A phenylalanine in a strand of the target, a cupin domain-containing protein, touches two parts of the starting minibinder: the side of a helix and the tip of the tail. Around it lie a proline-bearing loop, a cluster of histidines and flanking arginines.

Target sequence: MRYALALLGLIAAQAVLADTPASAPPPPMDVHYDVPQDKGPQHVNAVLRVFPVGGSSGWHTHPGAEIAYLIEGEMTLERAGQPTRTLRAGESFMVPRGLAHNGANIGKVPARLAITYVTDKDAPVRGPTPAPQHADH

Starting binder, 69 residues: SLIDELLAEMRAAGISEADVEEVRRKAEEKKRELSDEDFAQLIRNLRAFVRSGESAKEIIYAVESGPGI

Every structure here is predicted, and every binding outcome is inferred from those structures rather than measured.

The phenylalanine is target Phe51, met by binder Phe49 from helix 3 and by binder Ile69 at the end of the tail that follows helix 4. Each variant mutates the binder, starting from the best design so far, and only improvements are carried forward.

## Variant 1: Arg44

With p.Arg44Lys, the design is predicted to be about as effective a binder as the start. Neither side chain at this helix 3 position makes a lasting target contact, and arginine stays.

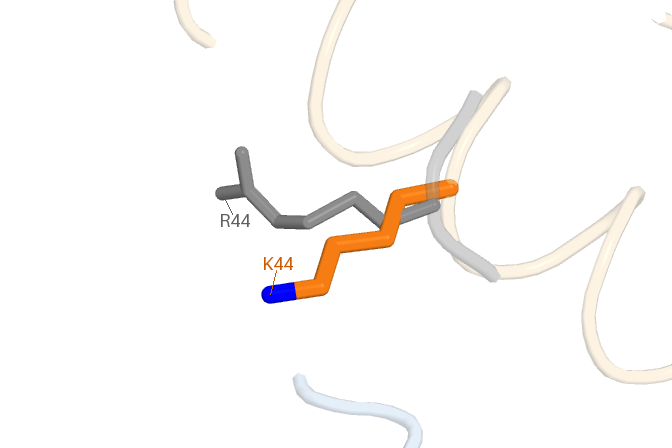
Binder p.Arg44Lys, with the old side chain gray and the new one orange; target residues, blue in other close-ups, are too distant to appear. The close-ups each come from a single predicted structure, whose polar contacts are dashed; the description keeps to bonds found in a majority of the models.

## Variant 2: Gln41

The mutation p.Gln41His is a predicted loss for binding. On helix 3, glutamine rests against target Ser56 and hydrogen-bonds to its backbone and side chain. Histidine keeps the side-chain bond and leans on target Gly58, so the missing backbone bond is a likely cost.

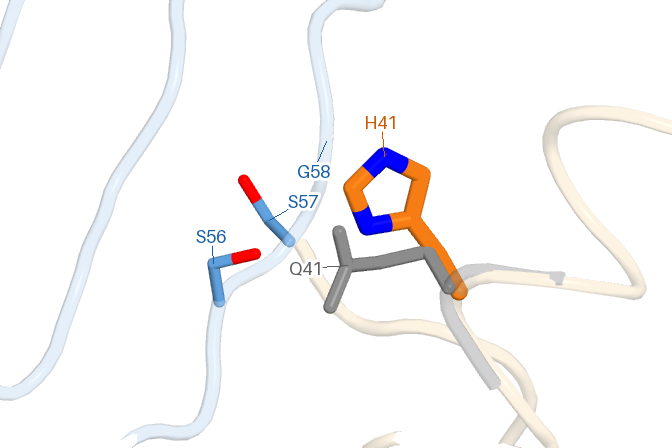
Binder p.Gln41His beside target Ser56, Ser57 and Gly58.

## Variant 3: Phe49 and Ser65

For p.Phe49Ile/p.Ser65Gln, computed binding is down. Binder Phe49 had covered target Val50, Phe51 and Pro52, while binder Ser65 met target Arg49 through packing and a backbone hydrogen bond. The variant cannot be placed reliably, and neither mutation can be singled out.

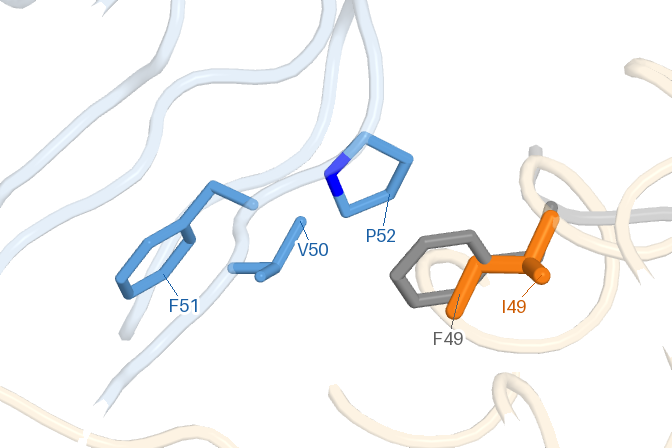
Binder p.Phe49Ile with target Val50, Phe51 and Pro52.

## Variant 4: Phe49

Following p.Phe49Leu, the binder is expected to hold the target less tightly. Its position is uncertain, but since leucine is also hydrophobic, the result suggests that target Val50, Phe51 and Pro52 prefer a broad aromatic face.

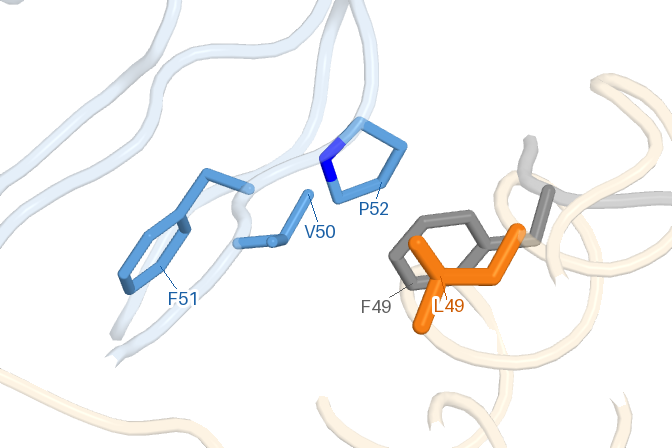
Binder p.Phe49Leu with target Val50, Phe51 and Pro52.

## Variant 5: Glu37

The mutation p.Glu37Val brings essentially no change in modelled binding. Neither glutamate nor valine engages the target steadily from this point on helix 3, and glutamate is retained.

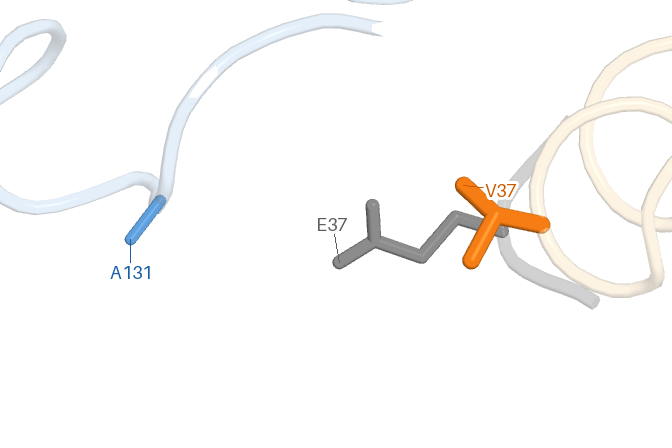
Binder p.Glu37Val near target Ala131.

## Variant 6: The tail

The p.Pro67Arg/p.Gly68Asp/p.Ile69Leu variant is predicted to be a much weaker binder. The original tail hydrogen-bonds through its backbone to target Arg49, Arg126, His60, His62 and His101. No dependable arrangement emerges for the new one; replacing proline and glycine may disturb the shape that presents those bonds.

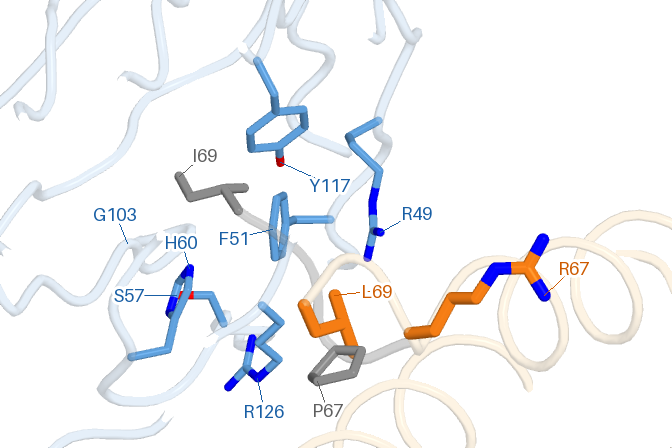
Binder p.Pro67Arg/p.Ile69Leu overlaid on the earlier pose, with target Arg49, Phe51, His60 and Arg126.

## Variant 7: Three hydrophobic positions

The combination p.Ala48Ile/p.Phe49Met/p.Ile69Leu is a computed loss for binding. Binder Ile48 touches target Pro52 as alanine did, while Met49 keeps that proline but loses target Val50 and Phe51. Binder Leu69 retains the histidine bonds and trades target Glu66 and Ile115 for Phe93 and Gly103. The missing aromatic ring is a plausible cause, though not isolated here.

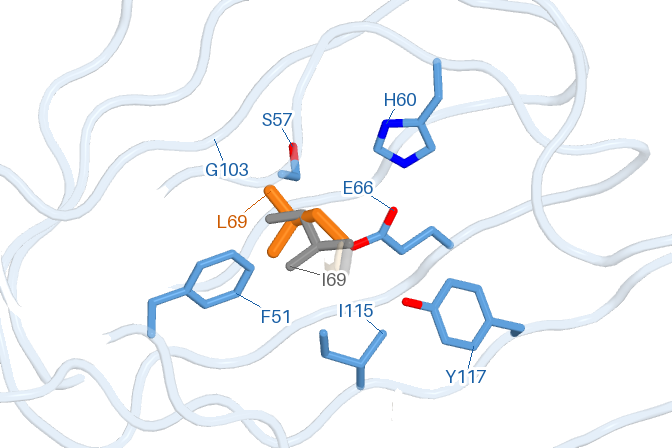
Binder p.Ile69Leu among target Phe51, Ser57, His60, Glu66, Gly103 and Ile115.

## Variant 8: Phe49 and Gly66

For p.Phe49Asn/p.Gly66His, predicted binding is sharply down. A polar amide replaces the ring on the hydrophobic patch, and histidine replaces a tail glycine whose backbone bonds to target Arg49. Either could hurt, but the complex is too uncertain to show how.

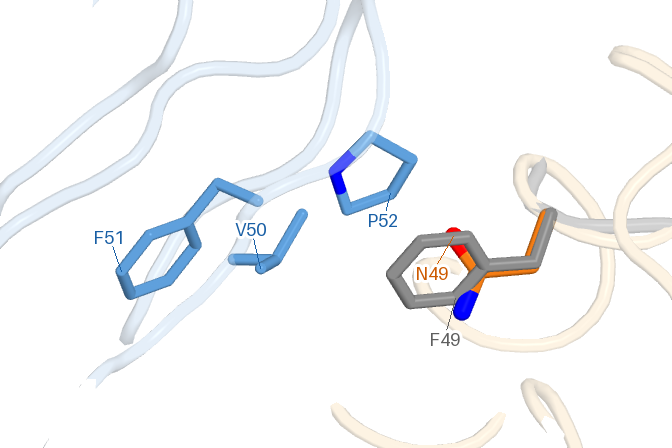
Binder p.Phe49Asn overlaid on the earlier pose, with target Val50, Phe51 and Pro52.

## Variant 9: Helix 3 and the preceding loop

Following p.Ser35Asp/p.Asn45Glu/p.Ala48Leu, the design is expected to bind far less tightly. Binder Ser35 had no stable contact, whereas binder Asn45 and Ala48 lay against target Pro52, the asparagine also bonding to the backbone of target Ser56. Losing that bond could matter, but the new contacts are unresolved.

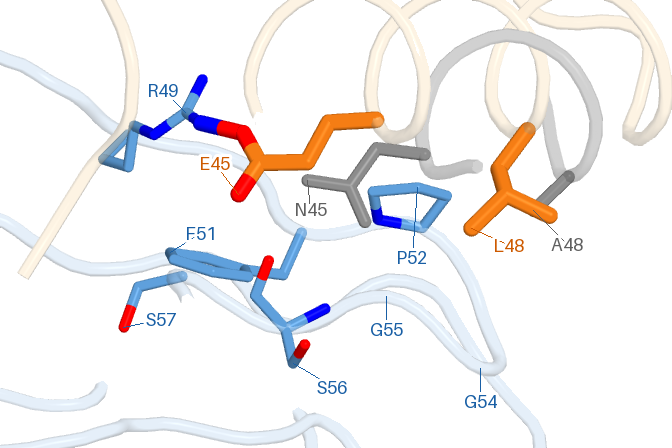
Binder p.Asn45Glu/p.Ala48Leu near target Pro52, Gly54 and Ser56.

## Variant 10: Ser52

The mutation p.Ser52Asn is a predicted improvement on the best design so far, and is carried forward. Serine had no steady partner at this helix 3 position. The longer asparagine hydrogen-bonds to the backbone of target Val53, which probably helps, and binder Gln41 gains packing against target Ser57 and Gly58.

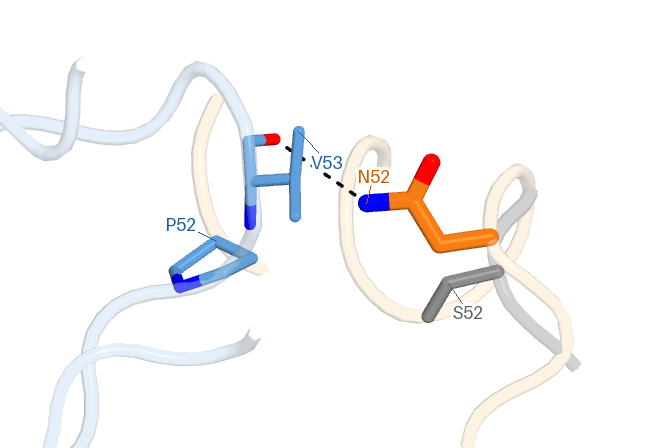
Binder p.Ser52Asn beside target Pro52 and Val53.

## Variant 11: Helices 3 and 4

With p.Arg44Lys/p.Ala48Leu/p.Tyr61Pro, the design is modelled as a stronger binder, and all three mutations are kept. Binder Leu48 reaches target Gly54 as well as Pro52, while Lys44 remains unengaged. On helix 4, proline gives up the tyrosine's packing on target Leu48 and its bond to that residue's backbone. Fuller coverage of the target loop may outweigh this, but the credit cannot be divided.

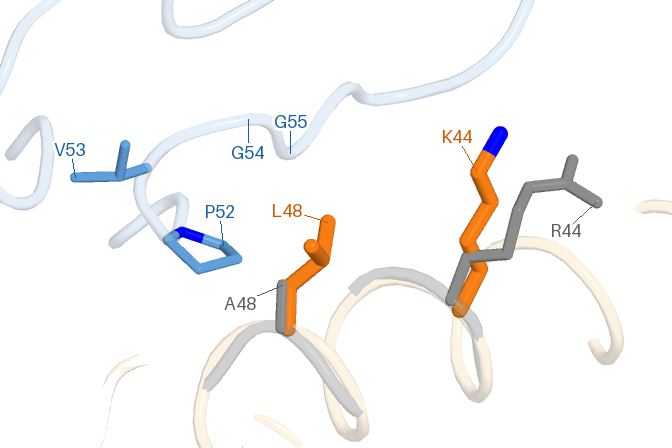
Binder p.Arg44Lys/p.Ala48Leu with target Pro52, Val53, Gly54 and Gly55.

## Variant 12: Phe49 and Glu54

The pair p.Phe49Gln/p.Glu54Ala is a large predicted loss for binding. Glutamine touches only Pro52 of the target's hydrophobic patch, and alanine drops the loop glutamate's faint contact with target Pro110. A salt bridge from binder Glu58 to target Arg112 also disappears, so the damage seems to spread beyond the mutated sites.

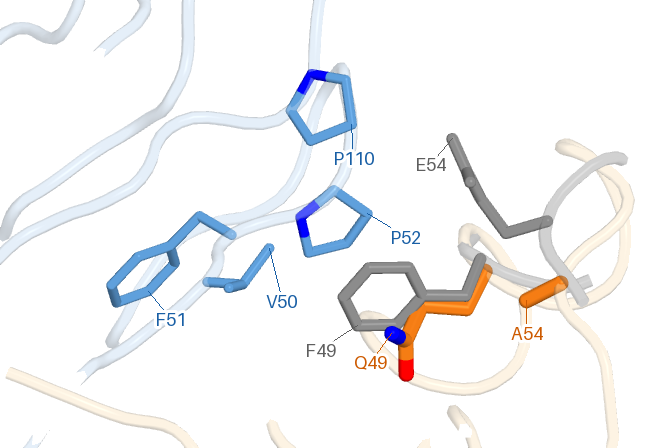
Binder p.Phe49Gln/p.Glu54Ala with target Val50, Phe51, Pro52 and Pro110.

## Variant 13: Asn45 and Gly66

For p.Asn45Thr/p.Gly66Asp, computed binding falls steeply. Threonine still touches target Pro52 but loses the bond to the backbone of target Ser56, and binder Gln41 loses its bond to that serine's side chain. Aspartate meets target Val125 and forfeits the backbone bond to target Arg49. New contacts along the tail apparently fail to compensate.

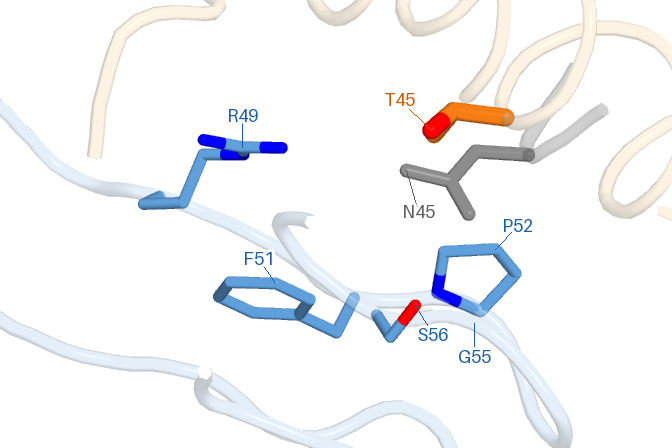
Binder p.Asn45Thr near target Phe51, Pro52 and Ser56.

## Variant 14: Asp38, Asn52 and Ile69

Following p.Asp38Thr/p.Asn52Asp/p.Ile69Thr, much looser binding is predicted. Threonine cannot reproduce the salt bridge from binder Asp38 to target Arg126, and aspartate lacks the amide that bonded to target Val53. Binder Ile69, in the best design so far, only grazes target His62, Tyr117 and Arg126. Without a trustworthy placement, the cause stays open.

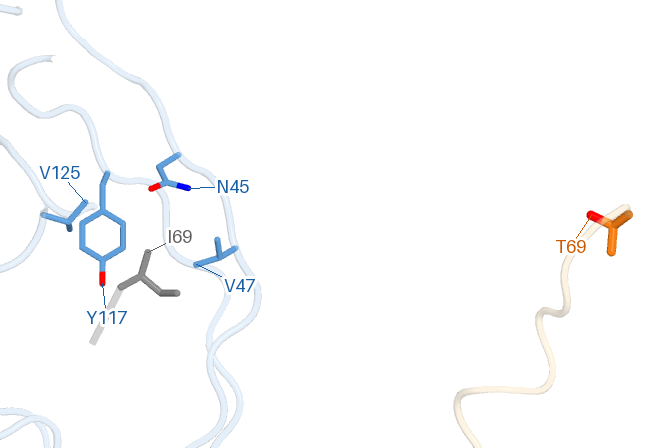
Binder p.Ile69Thr overlaid on the earlier pose, with target Asn45, Val47, Tyr117 and Val125.

## Variant 15: Ser65 and Ile69

The pair p.Ser65Met/p.Ile69Leu improves modelled binding and is carried forward. Both old residues only brush the target. On helix 4, methionine now lies against target Val47 and Arg49, its backbone bonding to the arginine. Leucine nestles against target Phe51 and Phe93, with its backbone bonded to target His60, His62 and His101. Anchoring both ends of the tail may explain the gain, though neither mutation is tested alone.

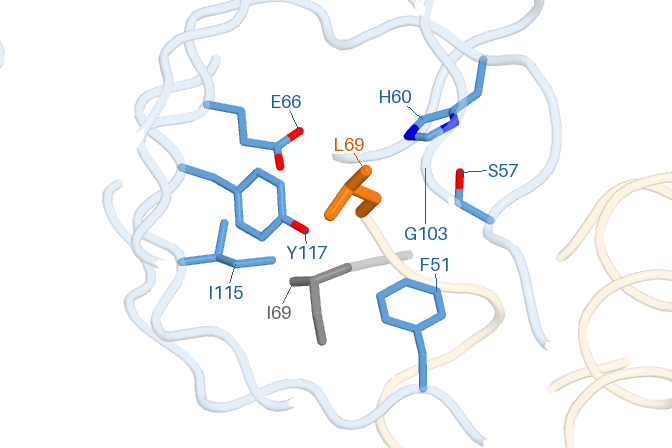
Binder p.Ile69Leu, with the old binder overlaid on the new pose, among target Phe51, Ser57, His60 and Gly103.

## Variant 16: Gly66

The p.Gly66Gln variant is predicted to be a far weaker binder. Glutamine merely skims target Arg49, where glycine made a backbone hydrogen bond. The backbone bonds from binder Met65 to target Arg49 and from binder Gly68 to target Arg126 also vanish, suggesting that the tail relies on glycine's small size or conformational freedom.

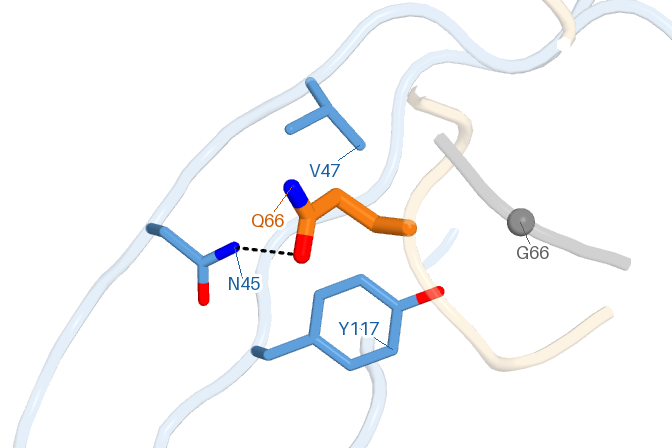
Binder p.Gly66Gln, with the old binder overlaid on the new pose, near target Asn45, Val47 and Tyr117.

## Variant 17: Asp38, Gln41 and Phe49

The combination p.Asp38Trp/p.Gln41Tyr/p.Phe49Thr is a heavy loss for computed binding. It replaces the helix 3 partners of target Arg126, Ser56 and Phe51 together, plausibly sacrificing charge pairing, hydrogen bonding and aromatic packing. No reliable complex is available to confirm this.

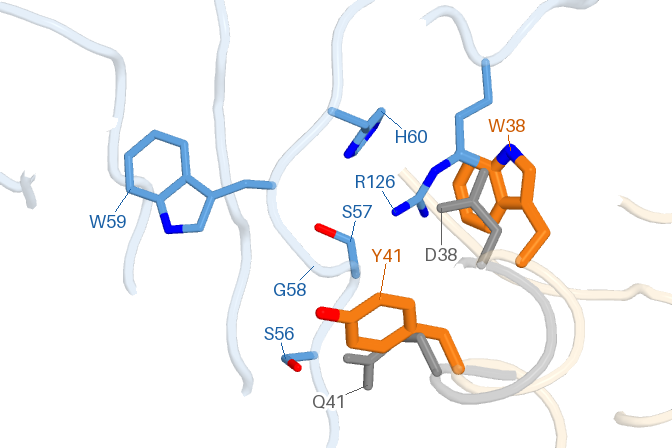
Binder p.Asp38Trp/p.Gln41Tyr with target Ser56, Gly58, Trp59 and Arg126.

## Variant 18: Gln41, Leu48 and Met65

For p.Gln41Arg/p.Leu48Met/p.Met65Phe, predicted binding is far down. Glutamine had bonded to target Ser56, leucine had covered target Pro52 and Gly54, and methionine had met target Val47 and Arg49. Longer or bulkier replacements may fit poorly, but their placement is too doubtful to tell.

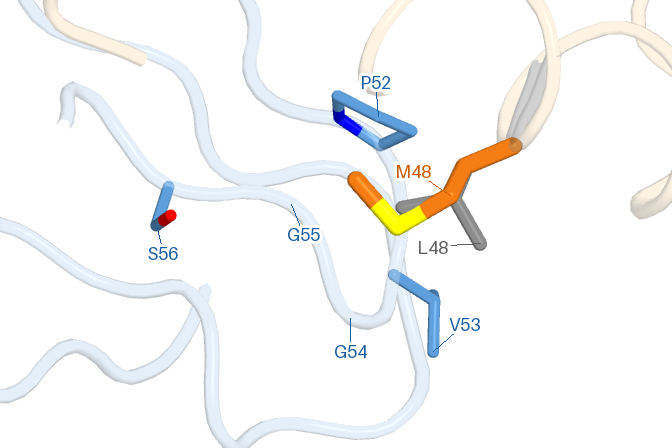
Binder p.Leu48Met overlaid on the earlier pose, with target Pro52, Gly54 and Ser56.

## Variant 19: Gln41

Following p.Gln41Glu, the design is expected to bind less tightly. Glutamate keeps the packing on target Ser57 and Gly58 and the side-chain bond to target Ser56, which binder Lys44 now also reaches. As with histidine, however, the bond to the serine's backbone is lost, here perhaps because a carboxylate cannot donate a hydrogen bond.

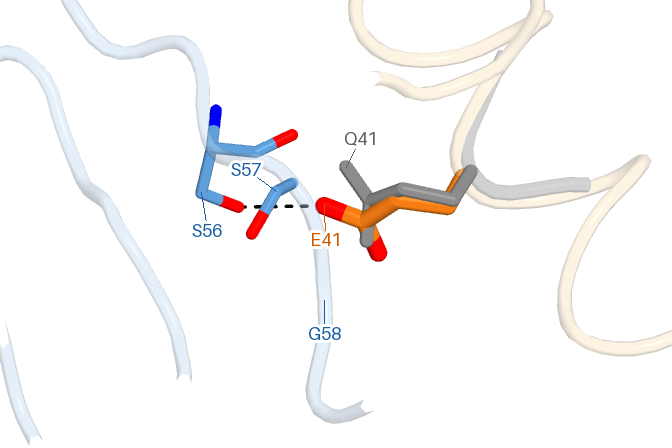
Binder p.Gln41Glu beside target Ser56, Ser57 and Gly58.

## What the target asks of a binder

The best design overall is variant 15, predicted to bind far better than the start. It carries p.Arg44Lys/p.Ala48Leu/p.Ser52Asn/p.Tyr61Pro/p.Ser65Met/p.Ile69Leu.

Final sequence: SLIDELLAEMRAAGISEADVEEVRRKAEEKKRELSDEDFAQLIKNLRLFVRNGESAKEIIPAVEMGPGL

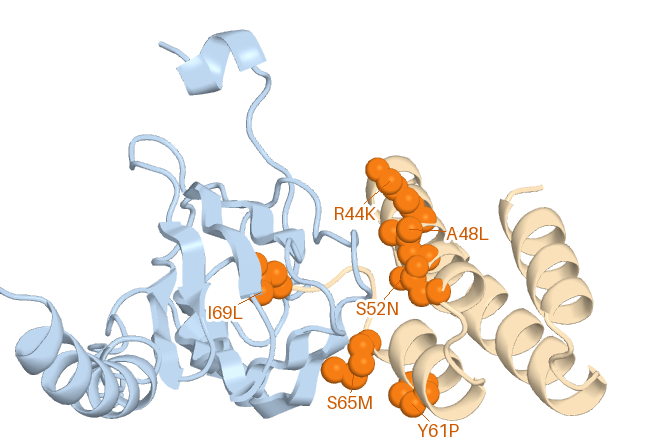
The final complex, with the target pale blue, the binder pale orange and side chains that differ from the start as orange spheres.

The predictions favor a helix with aromatic Phe49 over target Val50, Phe51 and Pro52, supported by hydrophobic binder Leu48. They favor amides at binder positions 41, 45 and 52, which hydrogen-bond to the backbone of the target loop. Acidic binder residues 38 and 58 pair with target Arg126 and Arg112, though their separate contributions are untested.

Toward the C-terminus, the favored binder has Met65 against target Val47 and Arg49, an intact Gly66–Pro67–Gly68 offering its backbone to the target's arginines, and Leu69 reaching the target's phenylalanines and histidines. Binder positions 37 and 44 tolerate the substitutions tried.

The predictions argue most directly against removing the ring at binder position 49, replacing Gln41 or adding a side chain at position 66. Replacing binder Asp38 or Asn45, or rebuilding the tail, also looks risky, although that evidence comes only from combined mutations.